The starting design is an 84-residue minibinder that lies against its target, a DUF1273 domain-containing protein from Oscillospiraceae, mainly through helices 2, 4 and 5. Every structure and binding outcome here is computed by prediction, not measured.

Target sequence: MYKFFLDITIKTGYNMLTTISKGREIMKCGFIGHRDSVGIEREIYVCISELMKKGVNEFYSGGMGNFDKMCERTVKKLNGKIIFVPYNTKQVKLIDKLWYDDIVYPFSNKEYSKYDIPNRNKWLVDNSDVLICHVYKNGGAKNTLIYAEKKNKKIFYI

Starting binder sequence: MKTLFEALKDGDDLLKKIVNDNADALDLKDPEELVAKLRALLDSLPSDATEEEIIQKIAEYAEDEHEADKFDQVVQLVKQAIAQ

Co-folded model of the target and the binder:
């Protein structure tokens, strides 16, 4: 696992701290994964632990499904910050507000629409400095990963 | 003491209360339909189904991502309620 992380750093031509530590703003990491993802807590732990050692301490989560939940639990275990990113403002009434350290509203929508989840996912990608993903089938997570790859985002594949 | 599966299937109306109390936030036209669908989904699972098995069944059963998310949110609200 250290080998994988170091290899990515070497390939980019930057050390992890220089690439992640951009000016005075805190680096953000977003999550891309399927709602039915299971059994990869160890892989998530190693990845998030290494990111936090390199100064990435704030994580965006859509809070949708088990990949996001596994990542959130790992961040909390490691004393990082999780930031909830709703696809619609009504979702905030449904979350445990003590679990999340902050909420960022990409949009002010109060109505459900077929575009709100994809639009939230695009916002999450655009506003993350790095992403971690676990994507193995078609669906919303795959579409989000394709978007992130088109935008040349830094992605750690689990 | 109830498991998550028992709390979702049980006839003590906890699920119904949670769904009705949160119907606006969940944008539900018919809260009783959501309850019936979730209980029907659980009929295909053994009574000792884990949270992970319930989550995987929701992903298989739901018609779209919004419905899957509504089921997931209700499950989390029930889980929080039985943890108190």
């Amino acid at each position: 696992m250290y080998k994988f992380f170091l290899d990515i750093t070497i390939k980019t031509g930057y050390n992890m701290l220089t690439t992640i530590s951009k000016g005075r703003e805190i680096m953000k990491c977003g999550f891309i994964g399927h709602r039915d993802s299971v059994g990869i807590e160890r892989e998530i732990y190693v990845c998030i632990s290494e990111l936090m050692k390199k100064g990435v301490n704030e994580f965006y989560s859509g809070g949708m499904g088990n990949f996001d939940k596994m990542c959130e639990r790992t961040v909390k275990k490691l004393n990082g910050k999780i930031i909830f990113v709703p696809y619609n403002t009504k979702q905030v009434k449904l979350i445990d507000k003590l679990w999340y350290d902050d909420i960022v509203y990409p949009f002010s929508n109060k109505e459900y629409s077929k575009y709100d989840i994809p639009n939230r996912n695009k916002w999450l990608v655009d506003n993350s400095d790095v992403l971690i993903c676990h994507v193995y089938k078609n669906g919303g997570a795959k579409n989000t990963l394709i978007y992130a790859e088109k935008k040349n985002k830094k992605i750690f594949y689990i | 003491m109830k498991t998550l599966f028992e709390a979702l299937k049980d006839g003590d109306d906890l699920l119904k209360k949670i769904v009705n109390d949160n119907a606006d936030a969940l944008d539900l036209k018919d809260p009783e339909e959501l309850v019936a669908k979730l209980r029907a989904l659980l009929d295909s699972l053994p009574s000792d189904a884990t949270e992970e098995e319930i989550i995987q069944k929701i992903a298989e059963y739901a018609e779209d991502e919004h419905e899957a998310d509504k089921f997931d949110q209700v499950v989390q609200l029930v889980k929080q309620a039985i943890a108190q």

Binder helix 2 covers target Leu94, and helix 4 lies along target Arg35, Asp36 and Val38. Helix 5 runs between them, from target Arg35 to Tyr87 and Tyr112. Each candidate is built on and compared with the template, the best design so far.

H66F makes predicted affinity far lower, and no reliable binding mode emerges. Binder His66 sits among target Tyr87, Tyr112 and Ile117, hydrogen bonding to Asp116 and the Ser113 backbone. Phenylalanine keeps a ring but cannot make those bonds, which may explain the loss.

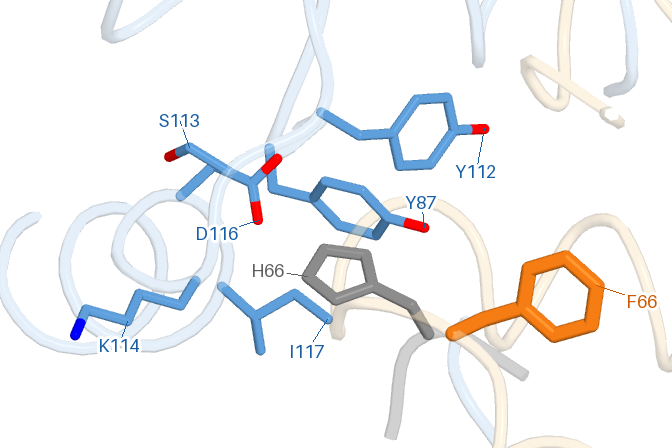
H66F overlaid on the template pose near target Tyr87, Tyr112 and Asp116, with the old side chain gray, the new one orange and target residues blue. Each close-up shows one of several predicted models, with close polar atoms joined by dashes; the text follows the consensus of the predictions, so the two can differ.

With L26K, predicted affinity is much lower and the binder's placement uncertain. Binder Leu26 rests against target Leu94, a hydrophobic pairing that a charged lysine probably suits poorly.

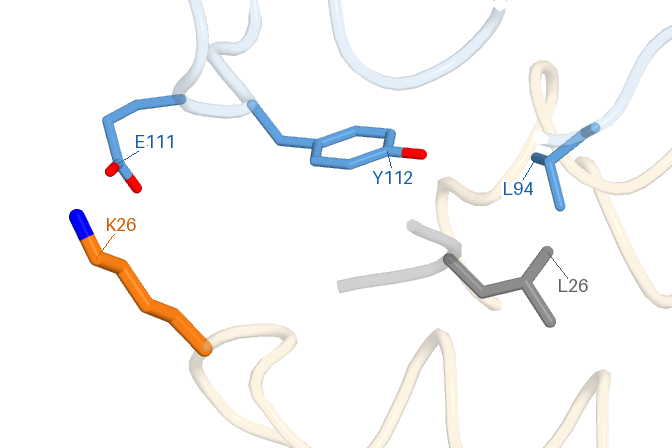
L26K overlaid on the template pose near target Leu94.

D69E gives far lower predicted affinity, without a dependable complex. Binder Asp69 touches target Met64 and hydrogen bonds to Tyr87. Glutamate keeps the charge but adds a methylene, suggesting that length matters here.

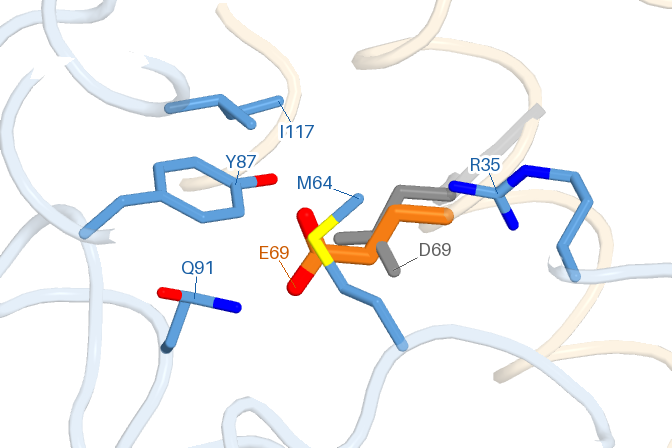
D69E overlaid on the template pose near target Met64 and Tyr87.

For G11N+H66Y+Q76E, predicted affinity is much lower and the docking unresolved. Binder Gly11 and Gln76 have no persistent target contacts. Suspicion falls on the larger ring replacing His66, as phenylalanine also fares poorly there, but this candidate does not isolate it.

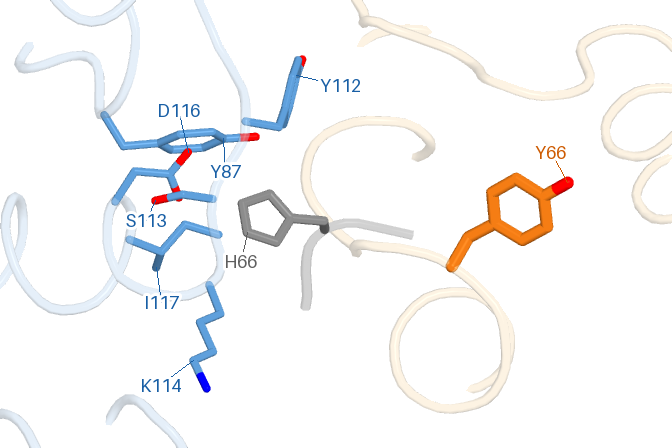
H66Y overlaid on the template pose near target Tyr87, Tyr112 and Asp116.

E65M leaves predicted affinity far lower, with no trustworthy arrangement. Binder Glu65 hydrogen bonds to the backbone of target Gly140, and methionine may be a poor substitute for an acidic group in this spot.

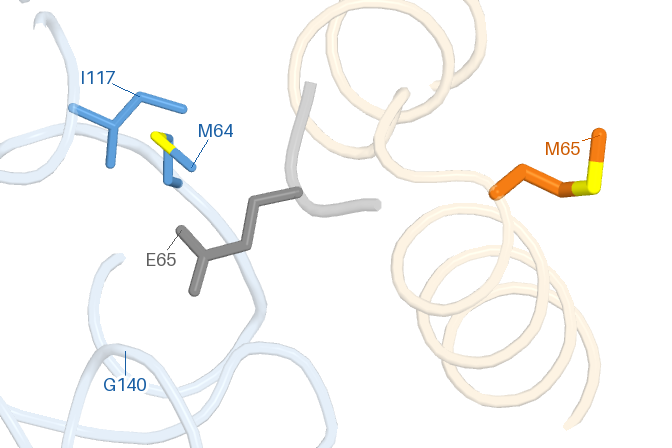
E65M overlaid on the template pose near target Ile117 and Gly140.

N22Q+E65D+D72Q brings far higher predicted affinity and becomes the template. Binder Gln22 touches target Leu94 as asparagine did. Binder Asp65 gives up the Gly140 bond, so that bond is evidently dispensable, and only grazes target Arg35 and Ile117. Binder Gln72 trades aspartate's salt bridge for a hydrogen bond to target Arg35, and also reaches Met64 and the Gly65 backbone. Elsewhere, binder Glu52 gains a backbone hydrogen bond with target Asn66 and a salt bridge to target Arg73. The longer reach at 72 plausibly helps, but no replacement can be credited alone.

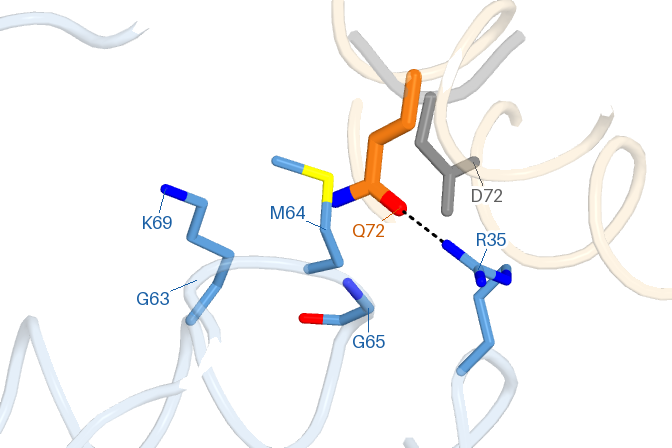
D72Q beside target Arg35, Met64 and Gly65.

Predicted affinity for D24Y+A25V+E52R is much lower, and the complex is poorly defined. Binder Asp24 only brushes target Lys90, while Ala25 fits against target Lys93 and Leu94, where valine could crowd. Arginine at 52 would turn the salt bridge with target Arg73 into repulsion, perhaps outweighing any attraction to nearby Glu41. The individual effects cannot be separated.

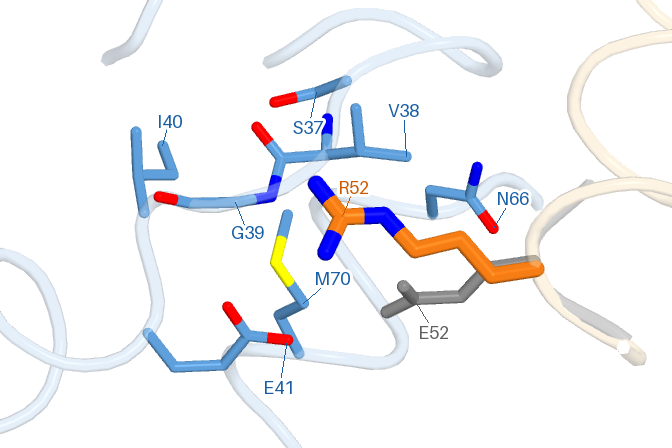
E52R overlaid on the template pose near target Val38, Glu41 and Asn66.

D27Y+I55L+A59V has far lower predicted affinity and no convincing placement. In this template, binder Asp27 forms a salt bridge with target Lys90, which tyrosine cannot keep. Binder Ile55 and Ala59 both lie against target Arg35, so altered shape there could also contribute.

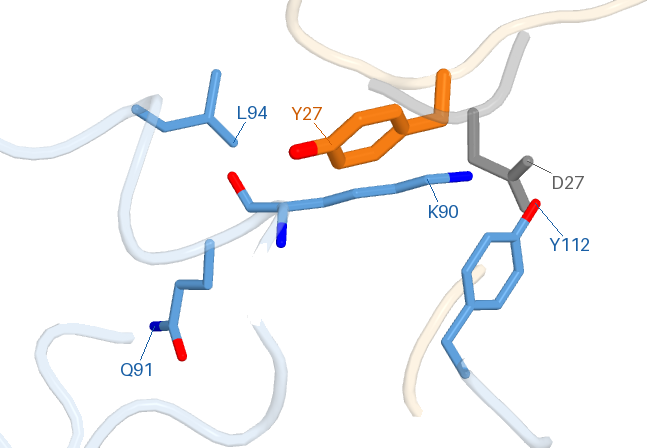
D27Y near target Lys90, Leu94 and Tyr112.

Under A68Y, predicted affinity is much lower. Binder Ala68 simply touches target Arg35, whereas tyrosine also bonds to its backbone and reaches target Gly65. Binder Ala59, Ala62 and Asp64 gain backbone hydrogen bonds with that arginine, but binder Glu52 loses target Asn66 and Arg73. The ring seems to shift the binder, buying local contacts at the expense of more useful ones.

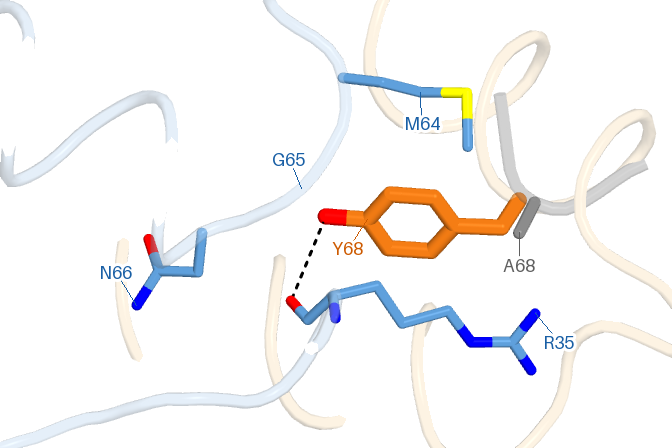
A68Y beside target Arg35 and Gly65.

Q56N+I58M+A68G yields far lower predicted affinity, with the binding mode in doubt. Binder Gln56 lies over target Val38 and bonds to the Asp36 backbone, which asparagine may be too short to reach. Binder Ile58 only skims target Arg35. Glycine at 68 removes the methyl touching that arginine and could loosen the helix. Any of these might be responsible.

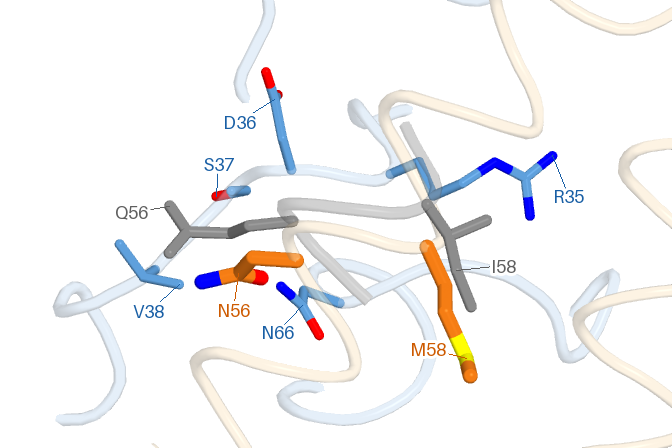
Q56N and I58M overlaid on the template pose near target Arg35, Asp36 and Val38.

Predicted affinity is much lower with D69W, which cannot be placed reliably. Binder Asp69 now forms a salt bridge with target Arg35 alongside its bond to Tyr87. Tryptophan removes the charge and adds bulk; taken with the glutamate result, this points to a site that needs a short acid.

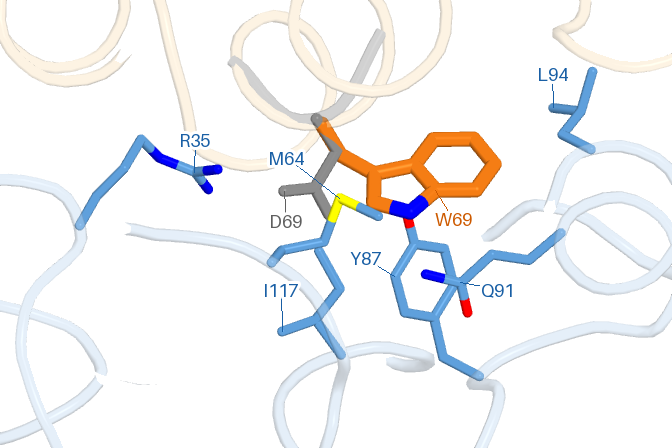
D69W overlaid on the template pose near target Arg35, Met64 and Tyr87.

L26F results in far lower predicted affinity. The ring still meets target Leu94, and new links form from binder Asp24 to target Lys93 and from binder Gln73 to the target Gly63 backbone. However, binder Ile55 and Asp69 lose their hold on target Arg35, and binder Gln56 loses its bond to target Asp36. Extra bulk on helix 2 may unseat the other side of the interface, so hydrophobicity alone appears insufficient at 26.

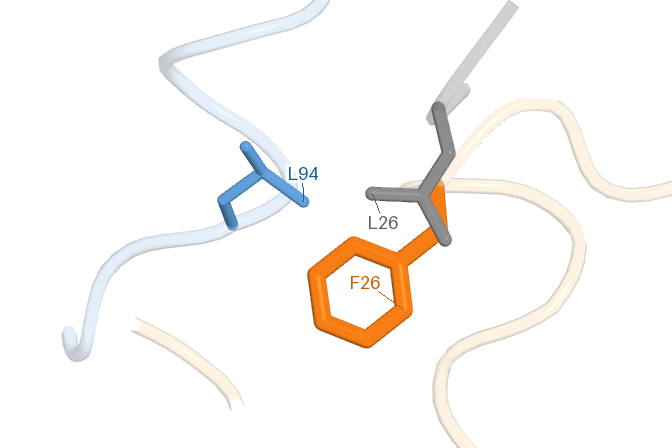
L26F beside target Leu94.

For L26F+A68Y+L77D, predicted affinity is much lower and no clear docking emerges. Both aromatic replacements are already unfavorable alone. Binder Leu77 has only slight contact with target Leu94, and what aspartate contributes there is unknown.

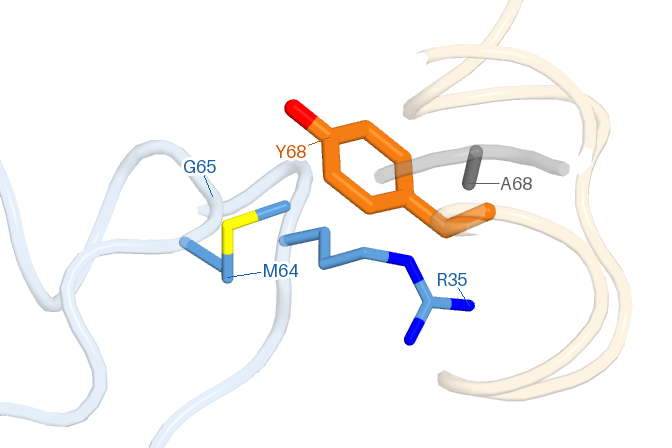
A68Y near target Arg35, Met64 and Gly65.

Q72E gives higher predicted affinity and is carried forward as the template. Binder Glu72 keeps glutamine's contact with target Met64 and its bond to the Gly65 backbone, while the hydrogen bond to target Arg35 becomes a salt bridge. Binder Gln76 also gains a bond to the target Gly63 backbone. Glutamate appears to combine the original aspartate's charge with glutamine's reach.

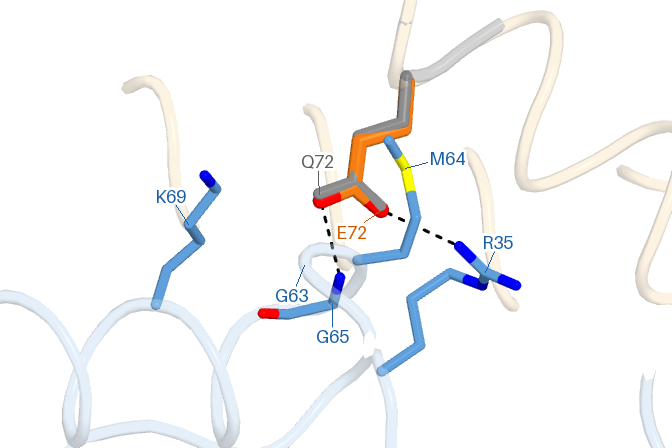
Q72E beside target Arg35, Gly63, Met64 and Gly65.

With A59L+D69E+E72N, predicted affinity is far lower and the binder's position uncertain. All three positions contact target Arg35. Leucine adds bulk at 59, D69E is unfavorable alone on the starting design, and asparagine at 72 gives up both charge and length. Their shares of the loss are unknown.

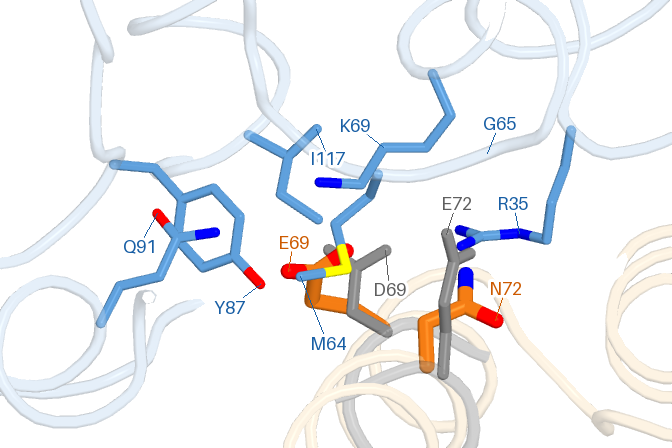
D69E and E72N overlaid on the template pose near target Arg35, Met64 and Tyr87.

D65W+Q76D+Q80E shows much lower predicted affinity, without a credible complex. Binder Asp65 now forms a salt bridge with target Arg35, which tryptophan cannot make. Aspartate at 76 may forfeit the bond to the target Gly63 backbone, and glutamate at 80 puts a like charge beside target Asp96. Each is a plausible cost, though none is tested alone.

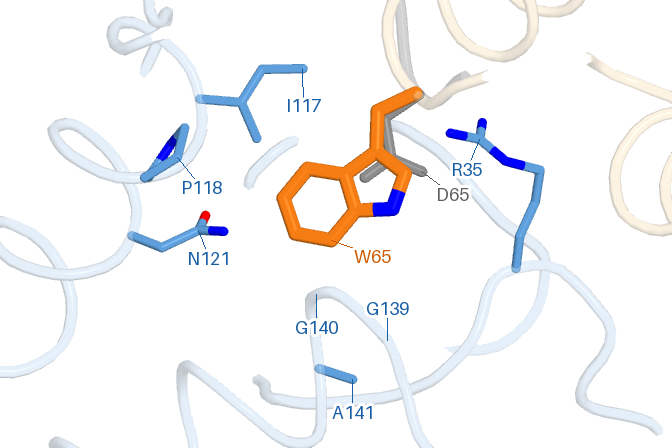
D65W overlaid on the template pose near target Arg35, Ile117 and Gly140.

Q56M makes predicted affinity far lower. Methionine still lies against target Asp36 and Val38 but loses glutamine's bond to the Asp36 backbone. Binder Ala59 gains contact with target Asp36, while binder Gln73 and Gln76 lose their bonds to the backbones of target Leu94 and Gly63. The amide at 56 probably helps hold the whole binder in register.

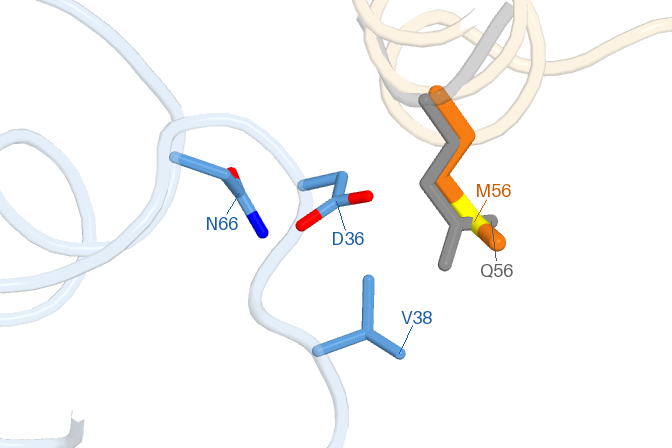
Q56M beside target Asp36 and Val38.

The best design overall carries N22Q+E65D+D72E. Its predicted affinity is far higher than that of the start, and its interface is modelled with confidence.

Final binder sequence: MKTLFEALKDGDDLLKKIVNDQADALDLKDPEELVAKLRALLDSLPSDATEEEIIQKIAEYAEDDHEADKFEQVVQLVKQAIAQ

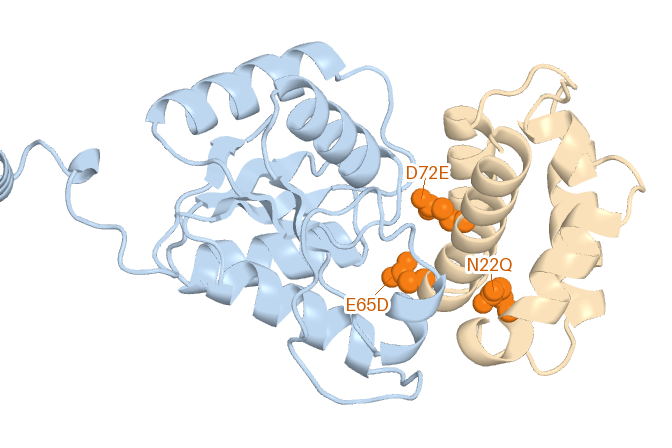
The final complex, with the target pale blue, the binder pale orange and side chains that differ from the start as orange spheres.

The predictions favor a binder that surrounds target Arg35 with acids of suitable length: aspartate at 65 and 69, and glutamate at 72, which also reaches target Met64 and Gly65. They favor histidine at binder 66, set among target Tyr87, Tyr112 and Ile117 and bonded to Asp116, glutamine at binder 56 for the target Asp36 backbone, and leucine at binder 26 against target Leu94. Support is less direct for binder Glu52 facing target Arg73, binder Gln22 and Gln76, and the alanines at binder 25 and 59, since these change only in combinations.

The predictions disfavor aromatic bulk at binder 26, 68 and 69, a charge at 26, extra length at 69, and hydrophobic side chains in place of the polar ones at 56, 65 and 66. A new local contact appears worthwhile only when the rest of the interface stays seated.